# Antibody Fv variants against an IstB-like ATP-binding domain-containing protein

The target is an IstB-like ATP-binding domain-containing protein from Actinomycetes.

Target sequence: MNPTSNALRASLKALRLPGMLETLDARLVQAHGGQLGHLDFLQVLCQDEITRRETVAFQRRLQRAKFEQQVTLVALFTS

Starting Fv, with VH and VL each numbered sequentially: VH: QVQLQESGAEVMKPGASVKISCKATGYTFTAYSMEWMKQRPGGGLEYIGEIIPLIGDAYYNEKFKGKATFTADTSSNTAYMQLSSLTSEDSAVYYCARGPFGADYWGQGTTLTVSS VL: DIELTQSPATLSVTPGDSVSLSCRASQSVDDELHWYQQKSHEPPRLLIKYALLLASGIPSRFSGSGSGTDFTLSINSVETEDFGMYFCGQDAGETETFGGGTKLEIK

Folding the sequences together gives this model.
Amino acid sequence: MNPTSNALRASLKALRLPGMLETLDARLVQAHGGQLGHLDFLQVLCQDEITRRETVAFQRRLQRAKFEQQVTLVALFTS
Amino acid sequence: QVQLQESGAEVMKPGASVKISCKATGYTFTAYSMEWMKQRPGGGLEYIGEIIPLIGDAYYNEKFKGKATFTADTSSNTAYMQLSSLTSEDSAVYYCARGPFGADYWGQGTTLTVSS
Amino acid sequence: DIELTQSPATLSVTPGDSVSLSCRASQSVDDELHWYQQKSHEPPRLLIKYALLLASGIPSRFSGSGSGTDFTLSINSVETEDFGMYFCGQDAGETETFGGGTKLEIK
């Protein structure tokens, strides 16, 4: 086991990167299996966090669209 | 299908130690951490800590340092929690859950009763 | 530790009602807040991850909202199977913590 991995986990936590931290062990397993080189490993971790953030942002847009639809229906019924 | 199977209910005397097991199936054991939670009568949930089977390291909630000890056996895909110096305050249901973050699969729970 | 305060402690409703459960954090957890349901004699079950994301297999009548310190779990048209305990949990801080729970019970 590599002590550097504990320092990395602490850094990801401190930077508030839960998407990277969530998948870190799975990506390390892939890297140890020879499936990922160093640059690919880093890129896929970054993408994991980007994907998490985009998924949350998309859900917020859906919720806003549903709210706007409800407000429109209320306006129609009160005219 | 992901499953976490905990060991059976325990009745223990004060001062004893107990070791609860959590066997994982249906996923790559070393790709996830294993969290442990305590639930007292009355429903409150407490995080005890987690073990990272890939590296064998554990993190403990300060409240449970010296009480709980985590280990993991990657050859049997089993995580363990040992509770030492038992008191009646340790009577609770104990869960293992797949981490990290938003524990998505939980064991069935192990009921521990500590009585004189 | 980051404290999570849930309100109300108990919510009595009739099936078909829509409800909102509150969770407030003592400091910002960004979106690292999750919701769990626990029925009697069962382990908790993840409902909502990262404040807003429905977990696999969870009905669309459940939704989460909020960020930072104020979070809401909403149930649109409560069904009889929804009665039980609801917990929020956070993992932004060094130590994960849970709220005290809200009991959703039949009126």
């Amino acid at each position: 086991m590599n002590p550097t991995s504990n320092a990395l986990r602490a850094s990801l936590k401190a930077l508030r990167l839960p998407g990277m931290l969530e998948t870190l062990d799975a990506r390390l397993v892939q890297a140890h299996g020879g499936q990922l080189g160093h640059l690919d490993f880093l890129q896929v971790l970054c993408q994991d966090e980007i994907t998490r953030r985009e998924t949350v942002a998309f859900q917020r847009r859906l919720q806003r669209a549903k709210f706007e639809q409800q407000v429109t229906l209320v306006a129609l019924f009160t005219s | 299908q992901v499953q976490l199977q905990e060991s059976g209910a325990e009745v223990m005397k004060p001062g004893a130690s107990v070791k609860i097991s959590c066997k994982a199936t249906g996923y790559t054991f070393t790709a996830y951490s294993m969290e442990w939670m305590k639930q007292r009568p009355g429903g409150g949930l407490e995080y005890i800590g987690e073990i990272i089977p890939l590296i064998g390291d554990a993190y403990y909630n300060e409240k449970f340092k010296g009480k709980a000890t985590f280990t993991a056996d990657t050859s049997s895909n089993t995580a363990y929690m040992q509770l030492s110096s038992l008191t009646s305050e340790d009577s609770a249901v104990y869960y293992c859950a797949r981490g990290p973050f938003g524990a998505d699969y939980w064991g069935q729970g192990t009921t521990l009763t500590v009585s004189s | 530790d980051i404290e999570l305060t849930q309100s109300p402690a108990t919510l009595s409703v009739t099936p078909g009602d829509s409800v909102s459960l509150s969770c407030r954090a003592s400091q910002s957890v960004d979106d690292e807040l999750h919701w769990y349901q626990q029925k009697s004699h069962e382990p908790p079950r993840l409902l909502i991850k990262y404040a807003l994301l429905l977990a696999s297999g969870i009905p669309s009548r459940f939704s989460g909202s909020g960020s930072g310190t104020d979070f809401t779990l909403s149930i649109n048209s409560v069904e009889t199977e929804d009665f039980g305990m609801y917990f929020c949990g956070q993992d932004a801080g060094e130590t994960e913590t849970f709220g005290g729970g809200t009991k959703l019970e039949i009126k």

All structures and binding effects described here are predicted by computation, and none has been measured in a laboratory.

## VH alanine 58 to threonine

Changing VH alanine 58 to threonine, in CDR-H2, is predicted to diminish binding sharply. Ala58 has no persistent contact with the target, and with threonine the model cannot settle on a binding pose. No lost contact explains this result. The starting design remains the best design so far.

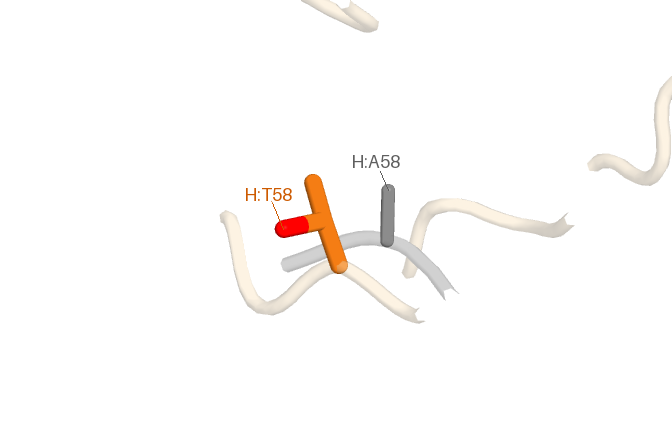
VH alanine 58 to threonine, with no target residue near enough to draw; close-ups show the old side chain in gray, the new one in orange and target residues in blue. Each close-up shows one of several predicted models, with close polar atoms joined by dashes; the text counts only contacts that most of the models share.

## VH alanine 31 to glycine and leucine 54 to glycine

With VH alanine 31 and leucine 54 both changed to glycine, the Fv is far less likely to bind, by the model. Ala31, in CDR-H1, rests against target Ala26 and shares a backbone hydrogen bond with it. Leu54, in CDR-H2, covers target Asp25 and Leu28. The variant has no reliable pose and is dropped. Glycine removes packing surface and loosens a loop, which could matter at either position.

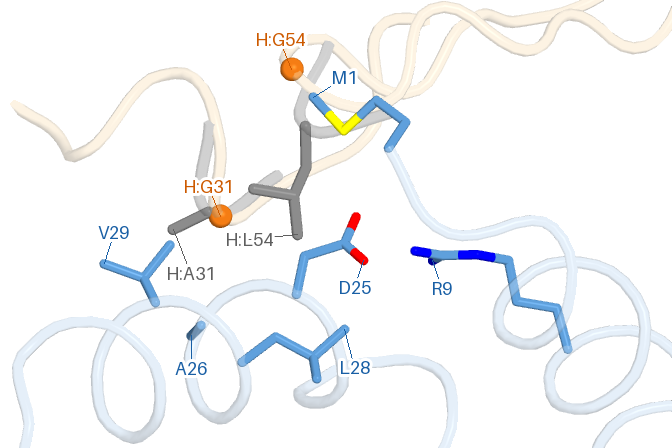
VH alanine 31 to glycine and leucine 54 to glycine, laid onto the earlier pose near target Met1, Arg9, Asp25, Ala26, Leu28 and Val29.

## VH isoleucine 55 to glutamate

Predicted binding is much weaker when VH isoleucine 55 becomes glutamate. Ile55, in CDR-H2, makes a hydrophobic contact with target Met1, whereas the glutamate variant cannot be placed with confidence. A charged side chain may be a poor substitute beside this nonpolar partner. Isoleucine stays.

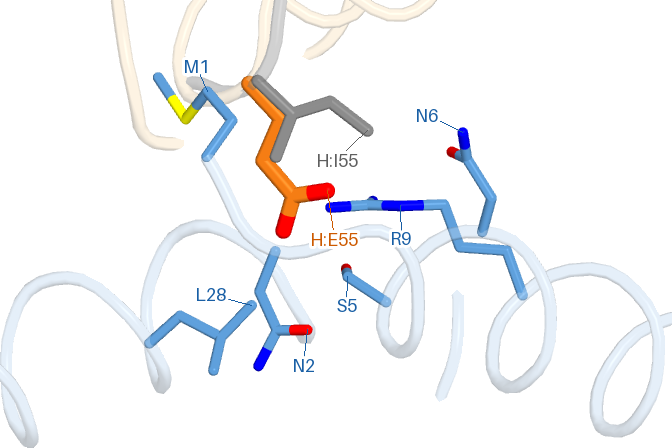
VH isoleucine 55 to glutamate, overlaid on the earlier pose with target Met1, Asn2, Ser5, Asn6, Arg9 and Leu28.

## VH glycine 56 to tyrosine

Mutating VH glycine 56 to tyrosine makes binding far less likely, by the model. Gly56 has no lasting hold on the target, so the contacts do not show why the pose becomes uncertain. A large side chain may disturb CDR-H2 in this particular sequence. The starting design is still the best design so far.

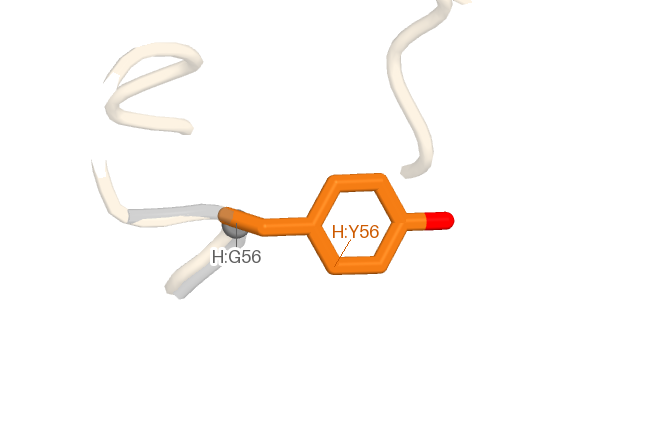
VH glycine 56 to tyrosine on the earlier pose, with no target residue close enough to show.

## VH isoleucine 52 to alanine and isoleucine 55 to tyrosine

Together, VH isoleucine 52 to alanine and isoleucine 55 to tyrosine are predicted to boost binding. Ile52 lies against target Arg9, while the smaller alanine only grazes Arg9 and Asp25. Position 55 trades its contact with target Met1 for one with Leu28, a nonpolar partner suited to an aromatic ring.

Neighboring contacts shift too. VH Ser33 gains a backbone-mediated hydrogen bond with target Asp25, VH Leu54 exchanges target Asp25 for Val29, and VH Asp57 moves its hydrogen bond from target Asn6 to Ser5. The pair may let CDR-H2 seat better against the helices, though neither mutation can be credited alone. Both are carried forward.

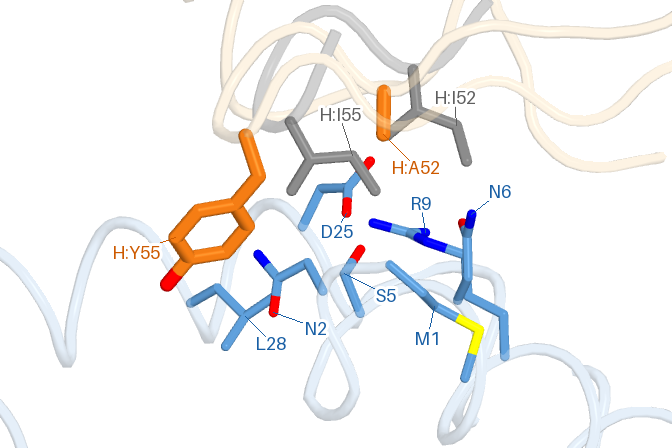
VH isoleucine 52 to alanine and isoleucine 55 to tyrosine, with target Met1, Asn2, Ser5, Asn6, Arg9, Asp25 and Leu28.

## VH alanine 58 to threonine and VL glutamate 94 to isoleucine

Predicted binding is stronger with VH alanine 58 to threonine plus VL glutamate 94 to isoleucine. Before and after, VH position 58 only brushes target Asn6, and VL position 94, in CDR-L3, only brushes target Lys13. These faint contacts do not explain the gain. Thr58 alone was strongly unfavorable in the starting design, so its effect may depend on the altered CDR-H2, or Ile94 may outweigh it. This variant becomes the best design so far.

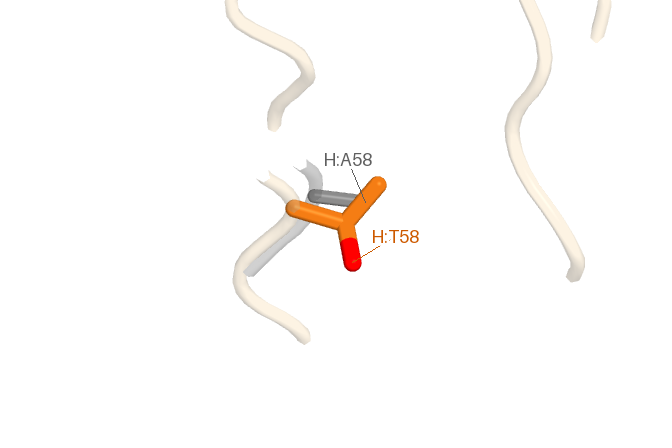
VH alanine 58 to threonine, with no target residue within drawing range.

## VH phenylalanine 101 to threonine

The Fv is more likely to bind, by the model, after VH phenylalanine 101 to threonine in CDR-H3. Phe101 touched target Pro18, Leu21 and Glu22 at the start, but holds no consistent contact in the best design so far. Threonine sits against Pro18 and hydrogen-bonds to Glu22. Its methyl and hydroxyl groups seem well matched to a site with a nonpolar ring beside a carboxylate.

VH Pro100 also gains target Leu21 and VH Leu54 regains target Asp25, while VH Tyr55 loses target Leu28. Thr101 is kept.

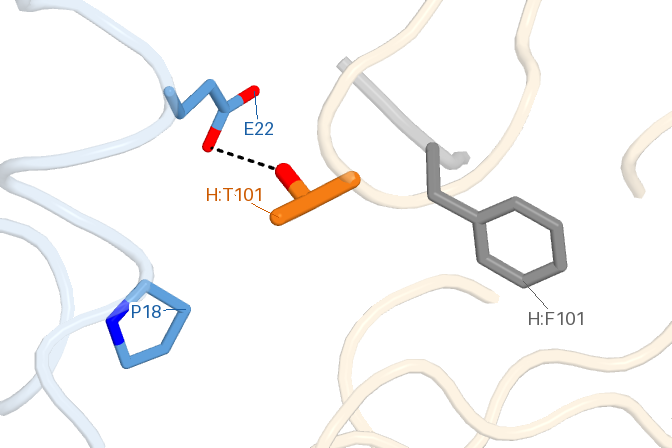
VH phenylalanine 101 to threonine beside target Pro18 and Glu22.

## VH alanine 31 to glycine and proline 100 to glycine

Replacing both VH alanine 31 and proline 100 with glycine is predicted to diminish binding greatly. Ala31 contacts target Ala26, and Pro100, in CDR-H3, lies against target Leu21 and Glu22. Without them, no dependable pose emerges. Lost packing and more flexible loops are plausible causes, but this variant cannot separate the two positions. Neither mutation is kept.

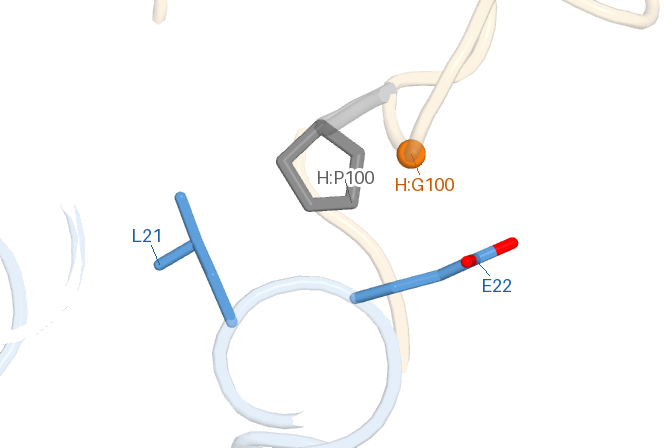
VH proline 100 to glycine, superimposed on the earlier pose by target Leu21 and Glu22.

## VH aspartate 57 to serine and glycine 102 to alanine

VH aspartate 57 to serine with glycine 102 to alanine leaves predicted binding about the same. Asp57 hydrogen-bonds to target Ser5, lies along Ser5, Asn6 and Arg9, and forms a salt bridge with Arg9. Serine gives up the bridge but hydrogen-bonds to both Ser5 and Asn6. Position 102, in CDR-H3, makes no regular contact as either residue.

Elsewhere, VH Tyr55 recovers target Leu28, and VH Thr101 and VL Tyr50 add packing against target Glu22. These gains may offset the lost salt bridge. The best design so far is unchanged.

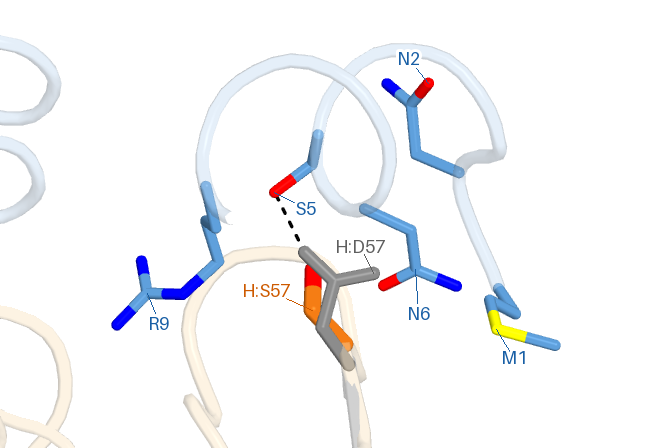
VH aspartate 57 to serine, with target Met1, Asn2, Ser5, Asn6 and Arg9.

## VH threonine 30 to leucine

VH threonine 30 to leucine, in CDR-H1, gives much weaker predicted binding. Thr30 sits at the edge of the interface, just reaching target Asp25 and Val29, and the leucine variant has no well-defined pose. A bulkier residue might crowd this edge, although such light contacts offer little evidence. Threonine stays.

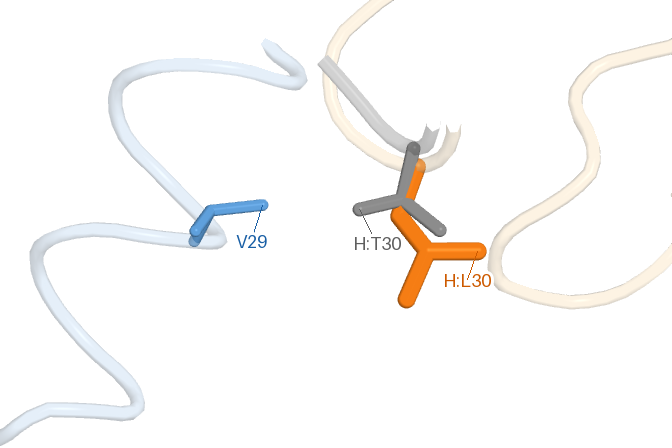
VH threonine 30 to leucine, placed on the earlier pose near target Val29.

## VH glycine 56 to asparagine and VL leucine 52 to tyrosine

Combining VH glycine 56 to asparagine with VL leucine 52 to tyrosine makes the Fv much less likely to bind, by the model. Gly56 only skims target Met1. Leu52, in CDR-L2, nestles against Gln59, Arg60 and Gln63 on a target helix. The variant's pose is unresolved. Tyrosine may fit poorly where leucine sits, but the asparagine could also contribute. Both are discarded.

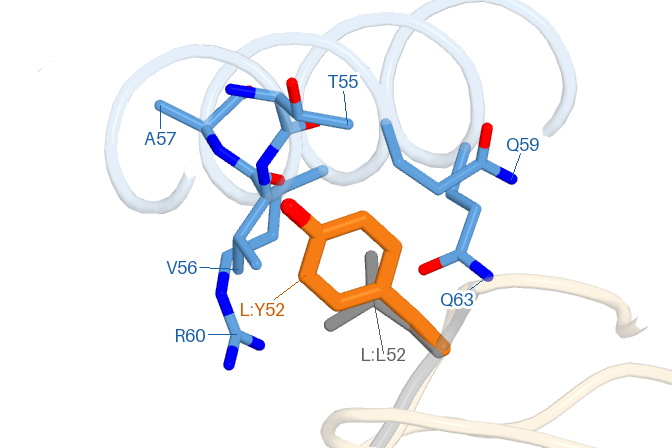
VL leucine 52 to tyrosine on the earlier pose, with target Thr55, Val56, Ala57, Gln59, Arg60 and Gln63.

## VL leucine 52 to glutamine

On its own, VL leucine 52 to glutamine is predicted to cause a large loss of binding. The fit of Leu52 against target Gln59, Arg60 and Gln63 gives way to an uncertain pose. Those target residues have polar tips, but their methylene groups offer a nonpolar surface. A compact hydrophobic side chain appears to suit it better than glutamine, a reading also consistent with the tyrosine variant. Leu52 is retained.

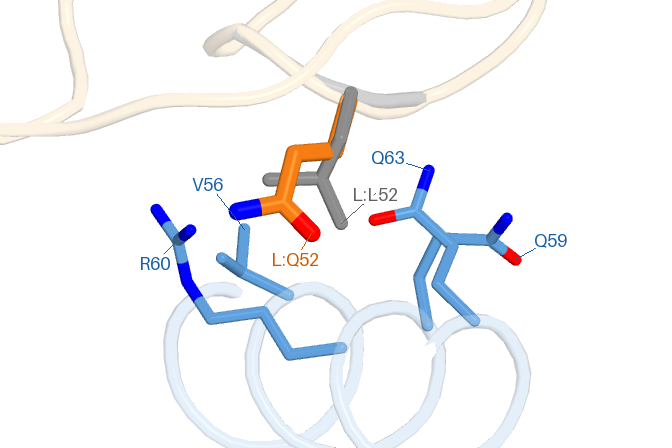
VL leucine 52 to glutamine, overlaid on the earlier pose with target Val56, Gln59, Arg60 and Gln63.

## VH aspartate 57 to serine and VL alanine 51 to aspartate

Predicted binding is far weaker for VH aspartate 57 to serine paired with VL alanine 51 to aspartate. Asp57 engages target Ser5, Asn6 and Arg9, while Ala51, in CDR-L2, lightly touches target Arg60. The model finds no convincing pose for the variant. Ser57 was tolerated alongside VH Ala102, so suspicion falls on Asp51, although it is not tested alone. A nearby arginine evidently does not guarantee a benefit from adding an acid. The variant is set aside.

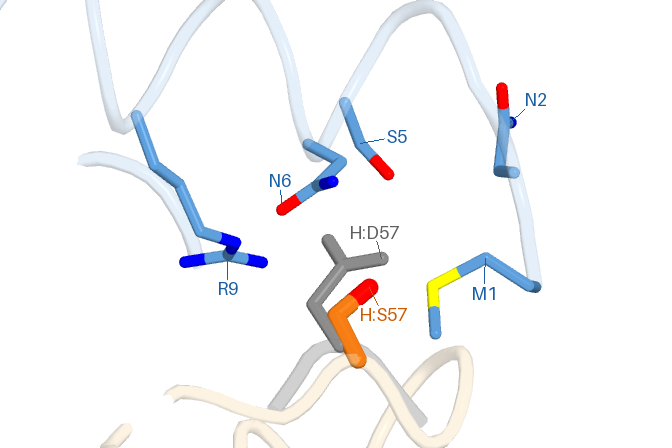
VH aspartate 57 to serine, laid onto the earlier pose near target Met1, Asn2, Ser5, Asn6 and Arg9.

## VL aspartate 30 to asparagine and leucine 53 to tyrosine

VL aspartate 30 to asparagine and leucine 53 to tyrosine together are predicted to diminish binding substantially. Asp30, in CDR-L1, forms a salt bridge with Arg16 in a target loop, which neutral asparagine hardly reaches. Leu53, in CDR-L2, lies against target Thr55, Val56 and Gln59, where tyrosine keeps no stable contact.

VH Leu54 also loses target Asp25, VH Thr101 loses target Pro18, and VL Leu52 loses target Gln63. Giving up a charge pair and a hydrophobic fit seems to loosen both chains, with each mutation's share unknown. Neither is carried forward.

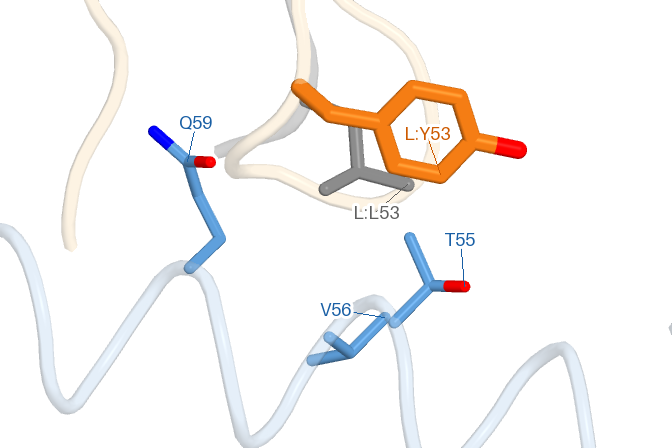
VL leucine 53 to tyrosine, with target Thr55, Val56 and Gln59.

## VH proline 100 to glycine

By the model, VH proline 100 to glycine alone makes binding far less likely. Proline rests against target Leu21 and Glu22, whereas glycine ends up faintly touching target Glu54 and Ala57, which points to a different pose. VH Leu54 loses target Asp25, and VH Tyr55 loses target Asn2 and Ser5. The proline ring probably both supplies packing and holds CDR-H3 in shape. Its loss could be enough to explain the earlier variant that paired it with Gly31. Pro100 stays.

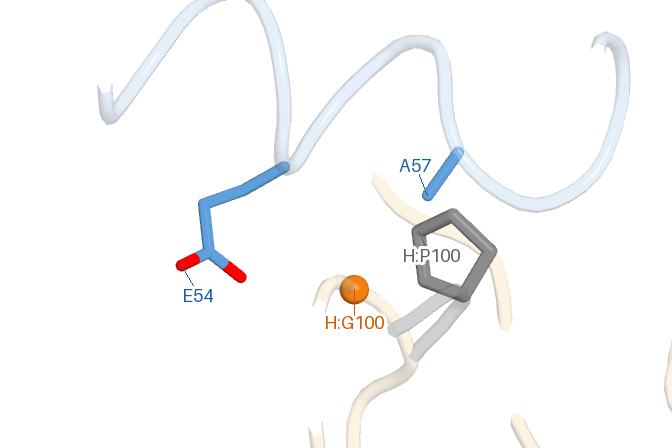
VH proline 100 to glycine, with the old binder laid onto the new pose near target Glu54 and Ala57.

## VH tyrosine 55 to serine and VL alanine 92 to glycine

With VH tyrosine 55 to serine and VL alanine 92 to glycine, predicted binding is much weaker. In the best design so far, Tyr55 spans target Asn2, Ser5 and His32 and hydrogen-bonds to His32. Serine offers just a hydrogen bond to target Arg9. Ala92, in CDR-L3, leans on target Arg16, which glycine scarcely meets. VH Asp57 also loses its packing against target Arg9, and VL Leu52 loses target Gln63. Both mutations remove contact surface, so either may contribute. The variant is dropped.

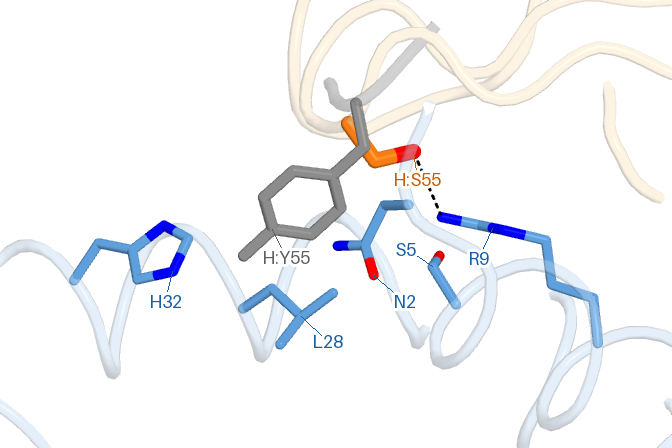
VH tyrosine 55 to serine, with target Asn2, Ser5, Arg9, Leu28 and His32.

## VH threonine 101 to aspartate and VL tyrosine 50 to phenylalanine

VH threonine 101 to aspartate plus VL tyrosine 50 to phenylalanine is predicted to diminish binding severely. Thr101 and Tyr50, the latter in CDR-L2, each contact target Pro18 and hydrogen-bond to target Glu22. Tyr50 also reaches target Arg52 and Val56. The variant cannot be positioned reliably. Both hydroxyl donors are gone, and aspartate would bring a negative charge close to Glu22, so either change could be responsible. The best design so far stands.

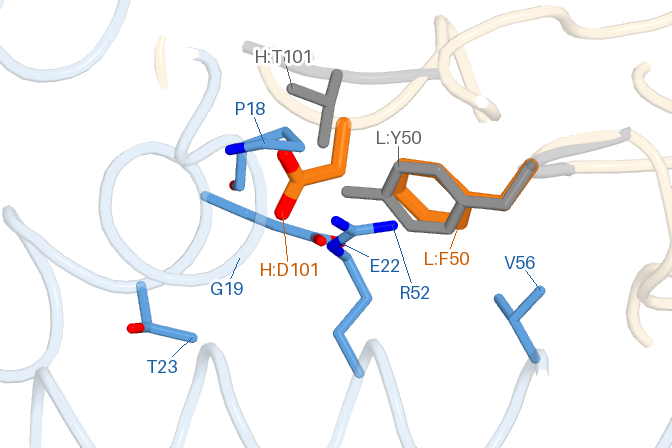
VH threonine 101 to aspartate and VL tyrosine 50 to phenylalanine on the earlier pose, with target Pro18, Gly19, Glu22, Thr23, Arg52 and Val56.

## VH tyrosine 55 to phenylalanine and glycine 56 to tyrosine

Predicted binding is essentially unchanged by VH tyrosine 55 to phenylalanine with glycine 56 to tyrosine. Phenylalanine stays against target Asn2 and Ser5 but loses His32, suggesting that the ring matters more than the hydroxyl. Gly56 skims target Met1, and Tyr56 makes no sustained contact. Tyr56 is tolerated here despite its large predicted cost in the starting design, so its effect seems to depend on the surrounding sequence. The variant is not carried forward.

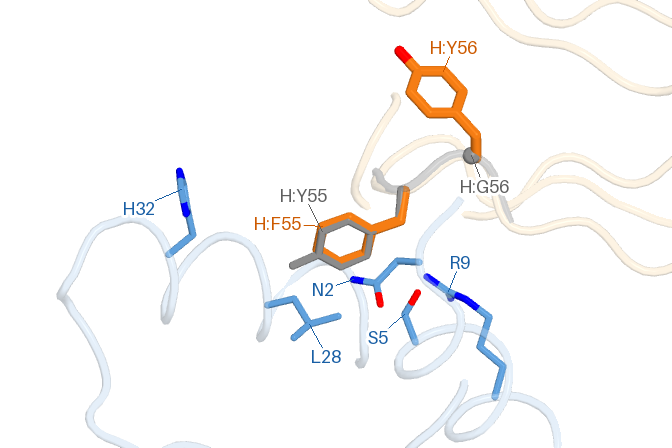
VH tyrosine 55 to phenylalanine and glycine 56 to tyrosine, with target Asn2, Ser5, Arg9, Leu28 and His32.

## The final design

The best design overall carries VH isoleucine 52 to alanine, isoleucine 55 to tyrosine, alanine 58 to threonine and phenylalanine 101 to threonine, along with VL glutamate 94 to isoleucine. Its predicted binding is far stronger than that of the starting design, and the model is confident in its interface.

Final sequence: VH: QVQLQESGAEVMKPGASVKISCKATGYTFTAYSMEWMKQRPGGGLEYIGEIAPLYGDTYYNEKFKGKATFTADTSSNTAYMQLSSLTSEDSAVYYCARGPTGADYWGQGTTLTVSS VL: DIELTQSPATLSVTPGDSVSLSCRASQSVDDELHWYQQKSHEPPRLLIKYALLLASGIPSRFSGSGSGTDFTLSINSVETEDFGMYFCGQDAGITETFGGGTKLEIK

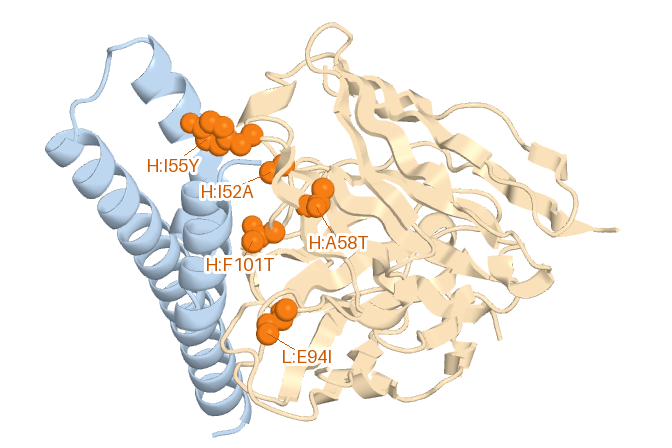
The final complex, with the target in pale blue, the Fv in pale orange and side chains that differ from the start as orange spheres.

## What the target wants from a binder

Around target Pro18, Leu21 and Glu22, the predictions favor a rigid proline at VH 100 and a small hydroxyl-bearing residue at VH 101. VL Tyr50 adds a hydrogen bond to Glu22, and VL Lys49 a salt bridge.

Along the adjoining surface, they favor VH Ala31 against target Ala26 and hydrophobic VH Leu54 against target Asp25, Leu28, Val29 and His32. An aromatic ring at VH 55, accompanied by VH Ala52, suits target Asn2 and Ser5. VH 57 takes a short polar residue, and its salt bridge to target Arg9 appears replaceable.

On the VL side, the predictions favor leucines at 52 and 53 against the target helix spanning Thr55 to Gln63. VL Asp30 and Asp31 pair with target Arg16 and Arg52 respectively, while VL Ala92 rests on Arg16 and its neighbors make backbone hydrogen bonds with target Lys13.

The clearest changes to avoid, each predicted to be costly alone, are glycine at VH 100, glutamate at VH 55, leucine at VH 30 and glutamine at VL 52. Paired mutations also argue, less directly, against shrinking contact residues to glycine, replacing the VL leucines with tyrosine, and removing the hydroxyls or adding an acid beside target Glu22. Changes at VH 56 and 58 need judging in the sequence that will carry them.